How does a binder grip a helical surface where greasy leucine and methionine side chains lie among charged lysines, arginines and glutamates? That is the problem posed by large ribosomal subunit protein uL29 from the DPANN group.

Target sequence: MKKKELRNQQPNELKKMLSELRKELMQENAQIAIGTLPKNPGKIRHAKRTIATILTILHKKEVPGNE

Starting nanobody: EVQLVESGGGLVQPGGSLRLSCAASRFTFRRALMYWVRQAPGKGLEWVSEITGYLHTTKYPDSVKGRFTISRDNAKNTLYLQMNSLRPEDTAVYYCAAMVPLEDDSGEPYVSDYRGQGTLVTVSS

Predicted complex (target, then binder):
Amino acid sequence: MKKKELRNQQPNELKKMLSELRKELMQENAQIAIGTLPKNPGKIRHAKRTIATILTILHKKEVPGNE
Amino acid sequence: EVQLVESGGGLVQPGGSLRLSCAASRFTFRRALMYWVRQAPGKGLEWVSEITGYLHTTKYPDSVKGRFTISRDNAKNTLYLQMNSLRPEDTAVYYCAAMVPLEDDSGEPYVSDYRGQGTLVTVSS
Repeated sequence: MKKKELRNQQPNELKKMLSELRKELMQENAQIAIGTLPKNPGKIRHAKRTIATILTILHKKEVPGNE
Repeated sequence: EVQLVESGGGLVQPGGSLRLSCAASRFTFRRALMYWVRQAPGKGLEWVSEITGYLHTTKYPDSVKGRFTISRDNAKNTLYLQMNSLRPEDTAVYYCAAMVPLEDDSGEPYVSDYRGQGTLVTVSS
């Protein structure tokens, strides 16, 4: 998903995407840690970039409690 | 460089409780996705909990839900894991971990993943 599309998502949707991407990345990295090669190295790189974009967006949208 | 230092591990009987702490430094803690993973002897890494910096949304796998509570103190750069109703299958080295948002030379975002040295939790009669 592109940065522009991510910026238009609501915080709750971004948090759902974050959890799913974190889970996927950890599953791939856990396979490497036990000696298994990842099948999709490009997916790992994409997940890392998407996670970073989401975290940056959530930080910028931070509101002290309410509107 | 990034530092994550766990403490609070030890030997505890089944049904007991422990509280793990993770002191973090040299990155913007508030922006990072913080999480715990564990590794039982001879096993792979298992995700245990995560907490966002924004509104502190928490998530847990079914194996620990209701028994473990993750929390963070952004003012003290400290991550916590409260572990209750411990079982022998919770025996593992517990690692504090962080996904830290950074920018490359072109200004493109990427995350770098860090893990501490771990603290041993043994649940045995």

Every structure and binding verdict here comes from computation rather than experiment. Numbering runs sequentially along each chain, not by an antibody convention. Each design makes one replacement in the reference, the best binder so far, initially the starting nanobody.

Problem: In the binder's CDR3, Pro101 rests against target Ala52 and Leu55. Is P101A a predicted improvement over the reference?

Solution: No, it is a step backward. Alanine keeps both partners, but contacts shift elsewhere, and binder Leu33 loses target Arg22 and Leu55. Proline's rigid ring may help seat the binder.

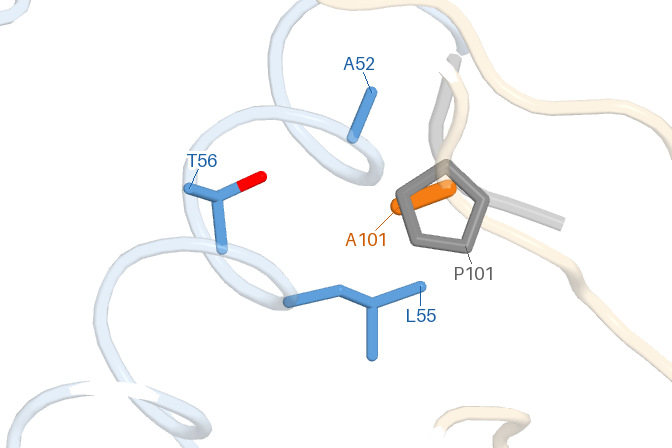
P101A beside target Ala52, Leu55 and Thr56, with the old side chain gray, the new one orange and target residues blue. Each close-up shows one of several predicted models, with close polar atoms joined by dashes; some don't hold up in repeat predictions, and the text doesn't count them.

Problem: CDR3 Glu108 forms a salt bridge with target Lys3. Could E108Q boost predicted binding?

Solution: No, binding likely stays level. The neutral glutamine gives up the bridge and only grazes target Arg49, suggesting that this charge pair contributes little.

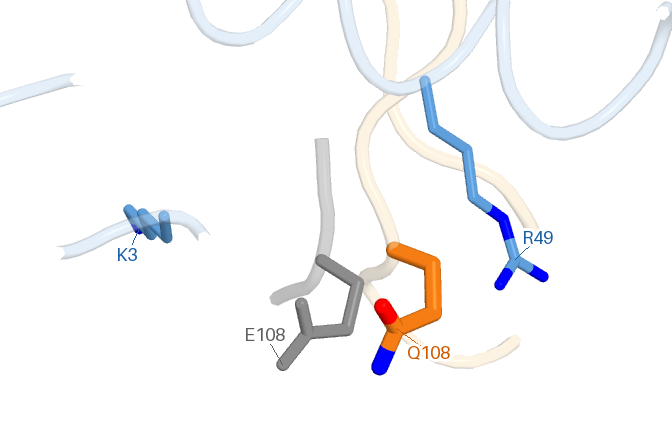
E108Q with target Lys3 and Arg49.

Problem: CDR1 Leu33 nestles among target Leu18, Arg22 and Leu55. What is the binding outcome of L33W?

Solution: A large predicted reduction. No reliable bound arrangement emerges, but tryptophan is plausibly too bulky for this spot between helices.

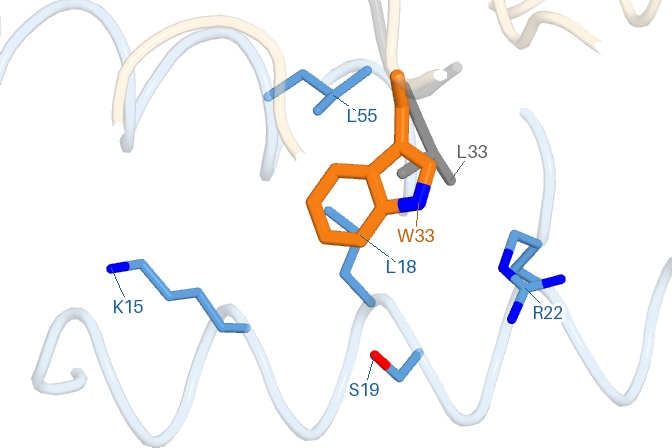
L33W with target Leu18, Arg22, Leu55 and their neighbors.

Problem: CDR2 Tyr54 lies against target Leu58, Lys61 and Glu62. Is Y54T a predicted improvement?

Solution: No, it is on par. Threonine hydrogen-bonds to target Glu62 and touches Val63, while the backbone of binder Leu55 also bonds to that glutamate. These gains may offset the missing ring.

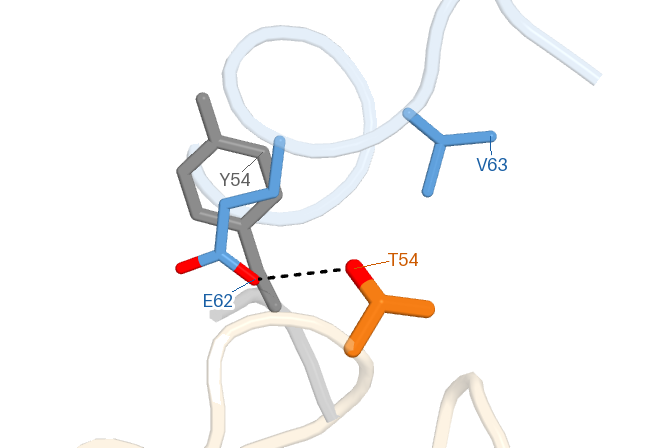
Y54T with target Glu62 and Val63, the old binder superimposed on the new pose.

Problem: CDR3 Met99 reaches target Arg22, Leu25 and Ile51. Could M99I strengthen predicted binding?

Solution: No, it likely weakens it. Of those partners, isoleucine keeps only Arg22. Although also hydrophobic, its shorter, branched side chain probably cannot match methionine's reach.

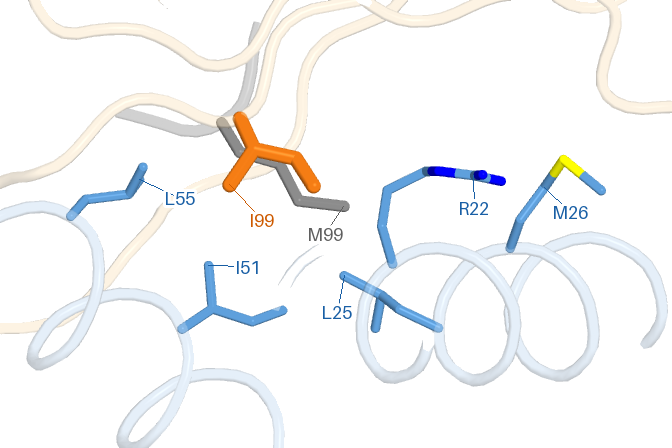
M99I among target Arg22, Leu25, Met26, Ile51 and Leu55.

Problem: CDR3 Gly107 makes no lasting contact with the target. What does G107D do to binding?

Solution: It brings a predicted reduction. The binder's placement becomes uncertain, so contacts cannot explain the loss. The loop may need glycine's backbone freedom, or may tolerate another negative charge poorly.

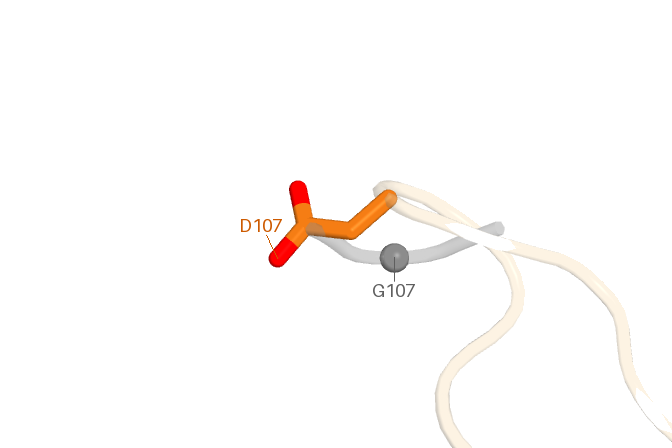
G107D, with no target residue near enough to draw.

Problem: Return to binder Leu33, which touches target Leu18, Leu55 and the positively charged Arg22. Is L33D an improvement?

Solution: No, it is predicted to be a large step backward, with no dependable pose. Burying a carboxylate beside leucines probably costs more than the arginine can repay. Together with L33W, this suggests that both size and hydrophobicity matter here.

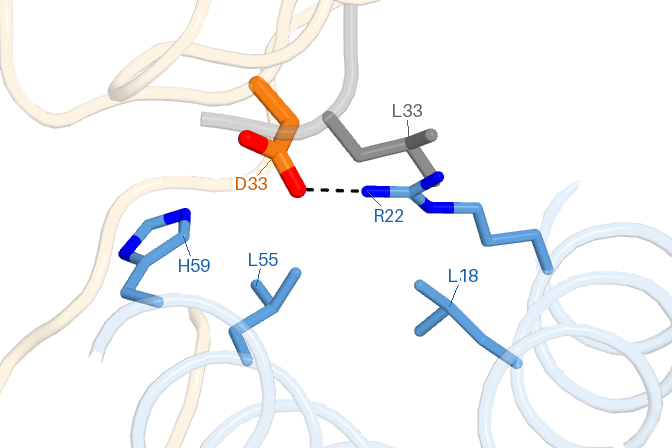
L33D with target Leu18, Arg22, Leu55 and His59.

Problem: CDR3 Val111 sits against target Lys48, Ile51 and Ala52, and shares a backbone-to-backbone hydrogen bond with that lysine. Could V111Y raise predicted affinity?

Solution: No, it likely lowers it sharply. The complex cannot be modelled with confidence. A tyrosine ring may simply not fit where the backbones approach so closely.

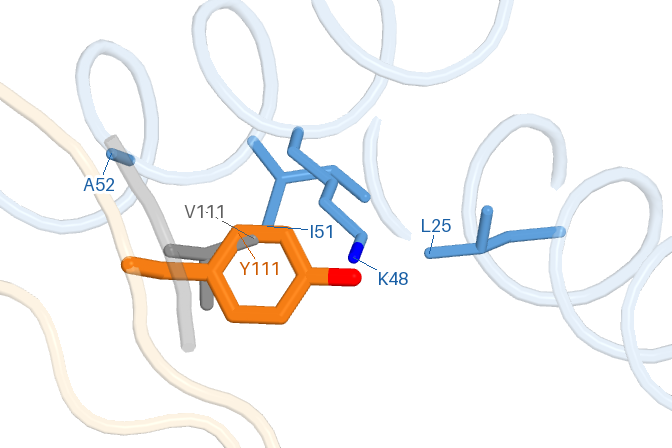
V111Y with target Leu25, Lys48, Ile51 and Ala52.

Problem: CDR1 Tyr35 has no consistent target partner. What is the outcome of Y35W?

Solution: A reduction in predicted binding. There is no trustworthy pose to explain it, though the larger ring might crowd neighboring interface residues.

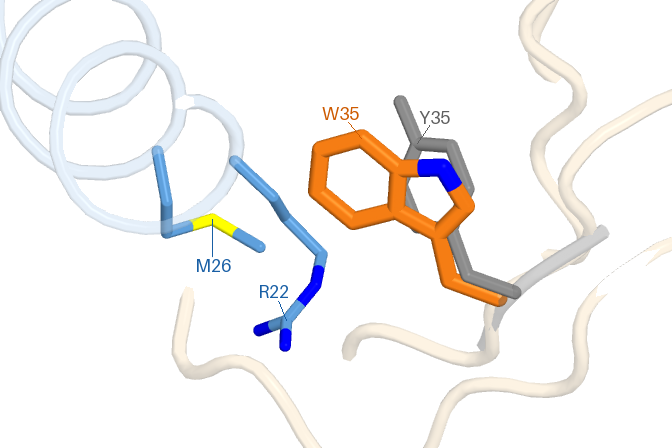
Y35W near target Arg22 and Met26.

Problem: The binder's own Leu55, in CDR2, only brushes target Lys15. Is L55R an improvement?

Solution: Yes, a predicted improvement, and this design becomes the reference. Arg55 hydrogen-bonds through its backbone to target Glu62. That bond also appears in the E108Q and Y54T designs without a net gain, so the benefit may instead come from placing positive charge near the glutamate.

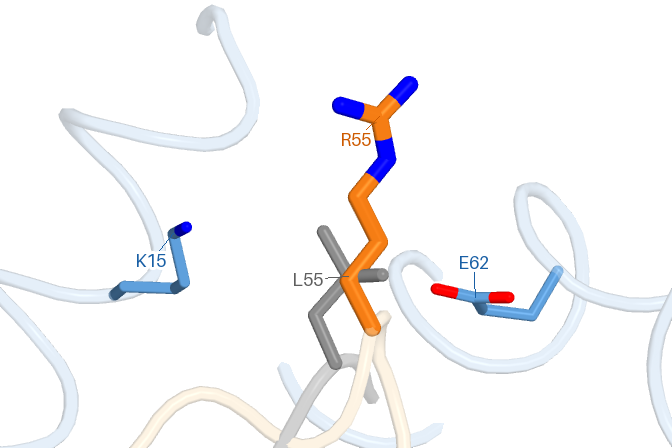
L55R with target Lys15 and Glu62.

Problem: With L55R carried forward, binder Val111 still meets target Lys48, Ile51 and Ala52. Could V111A boost predicted binding?

Solution: No, binding likely holds steady. Alanine preserves those contacts and the backbone bond, although binder Arg31 loses its hydrogen bond to target Thr56. Considering V111Y too, close approach seems to matter more than side-chain bulk.

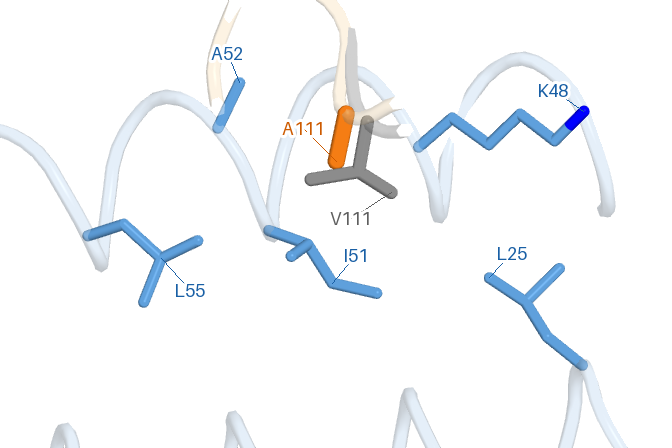
V111A with target Lys48, Ile51, Ala52 and nearby leucines.

Problem: Binder Pro101 contacts target Ala52 and Leu55. What is the binding outcome of P101I?

Solution: A large predicted reduction. Isoleucine keeps target Leu55 but loses Ala52. Binder Asp104 and Tyr110 engage target Arg49, while binder Arg31, Trp47 and Glu50 lose contacts with target Thr56, Arg22 and Ser19, respectively. As with alanine, removing proline appears to disturb the wider interface.

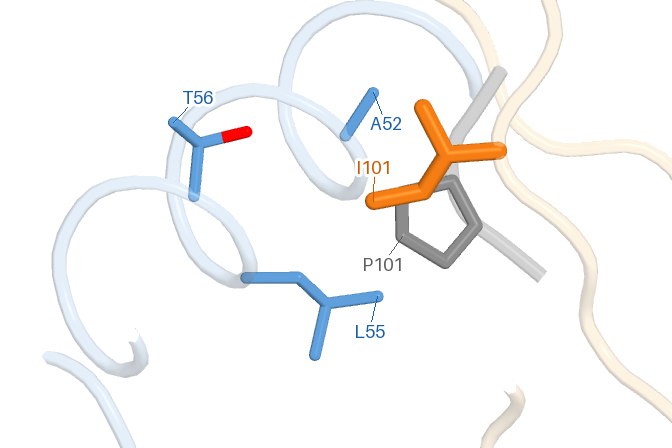
P101I with target Ala52, Leu55 and Thr56.

Problem: Binder Arg55 bonds to target Glu62 through its backbone. Is R55G a predicted improvement?

Solution: No, it is a setback. Glycine holds no stable contact, and neighboring Tyr54 leaves target Pro11, Leu58 and Lys61 while gaining His59. Lost charge and added flexibility could both contribute.

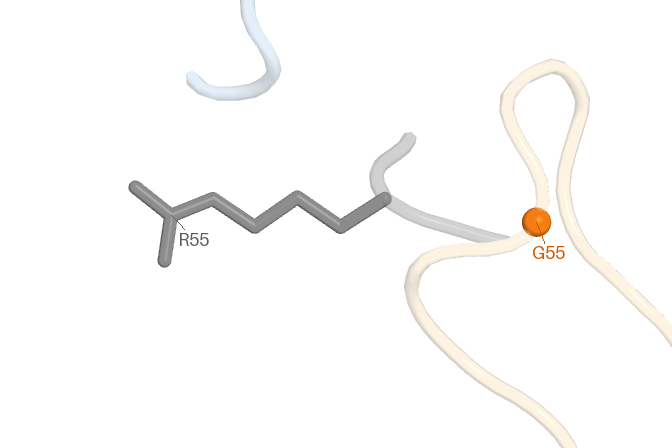
R55G, with the old binder overlaid on the new pose and no target residue close enough to show.

Problem: CDR3 Tyr110 lightly skims target Lys48, Arg49 and Ala52. Could Y110F tighten predicted binding?

Solution: No, it likely stays about the same. Phenylalanine makes the same glancing contacts, so the hydroxyl seems dispensable here.

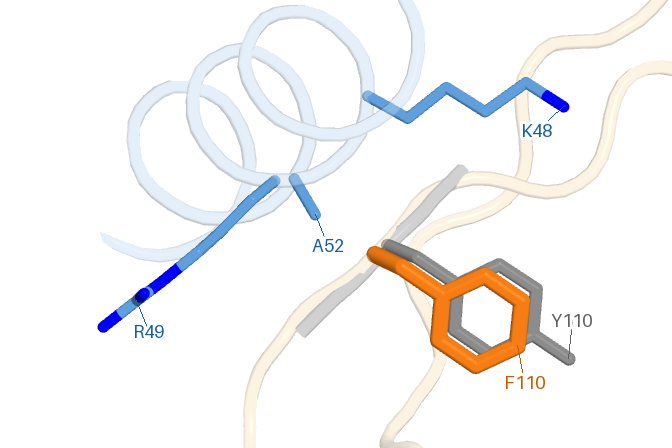
Y110F with target Lys48, Arg49 and Ala52.

Problem: In the current reference, binder Tyr54 touches target Pro11, Leu58, Lys61 and Glu62. What follows from Y54F?

Solution: A reduction in predicted binding. The ring keeps target Leu58 and Glu62 but trades Pro11 and Lys61 for His59 and Val63, and binder Arg31 loses its bond to target Thr56. Here the hydroxyl may help position the side chain.

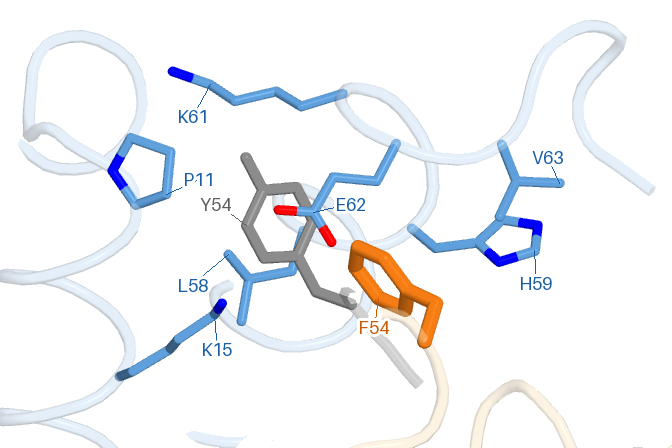
Y54F among target residues including Pro11, Leu58, His59, Lys61, Glu62 and Val63.

Problem: Start again from binder Tyr54, against target Pro11, Leu58, Lys61 and Glu62. Is Y54N an improvement?

Solution: No, it is a predicted step backward. Asparagine hydrogen-bonds to target Glu62 but loses the other partners. Threonine makes such a bond too and breaks even, though in an earlier reference, so losing the ring is at most a partial explanation.

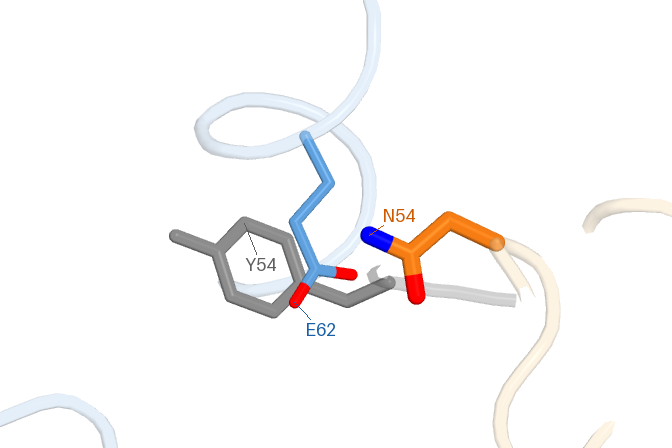
Y54N with target Glu62, the old binder aligned to the new pose.

Problem: CDR2 Gly53 makes only faint contact with target Glu62. Could G53N boost predicted binding?

Solution: Yes, it likely does, and this design becomes the reference. Asn53 hydrogen-bonds to the backbone of target Leu55, and binder Arg55 gains a salt bridge with target Glu62. These links may anchor CDR2 well enough to outweigh the lost bond between binder Arg31 and target Thr56.

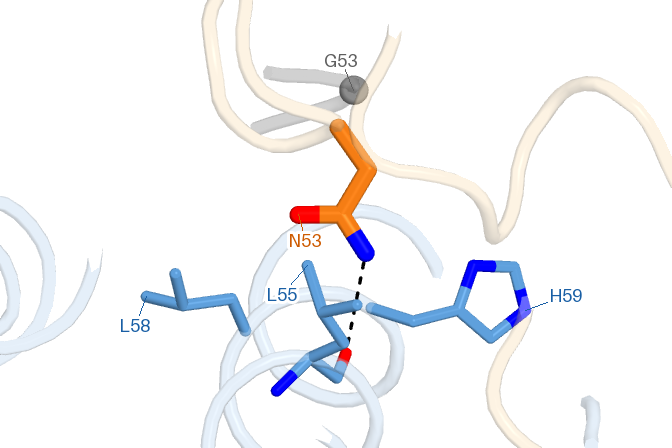
G53N with target Leu55, Leu58 and His59.

The best design overall carries G53N and L55R. It is predicted to bind far better than the starting nanobody, with moderate confidence in the modelled interface.

Final sequence: EVQLVESGGGLVQPGGSLRLSCAASRFTFRRALMYWVRQAPGKGLEWVSEITNYRHTTKYPDSVKGRFTISRDNAKNTLYLQMNSLRPEDTAVYYCAAMVPLEDDSGEPYVSDYRGQGTLVTVSS

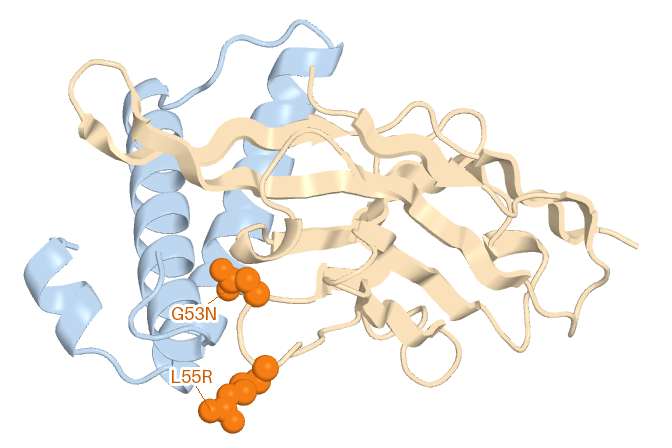
The final complex, with the target pale blue, the binder pale orange and the G53N and L55R side chains as orange spheres.

What, then, does this target want from a binder? The predictions favor a closely fitted hydrophobic center over target Leu18, Leu25, Ile51, Ala52 and Leu55. On the binder, that means a medium nonpolar side chain at 33, a long flexible one at 99, proline at 101 and a small residue at 111. Binder Val37 and Trp47 cover target Met26, and binder Glu50 pairs with target Arg22, although no replacement tests their importance.

In CDR2, the predictions favor asparagine at 53 to reach the target backbone and arginine at 55 to meet target Glu62. Tyrosine suits position 54, with threonine on par in the starting background. The charge of binder Glu108 and the hydroxyl of Tyr110 appear optional. The changes to avoid in the binder are larger rings at 33, 35 or 111, aspartate at 33 or 107, isoleucine at 99, phenylalanine or asparagine at 54, glycine at 55, and the loss of Pro101.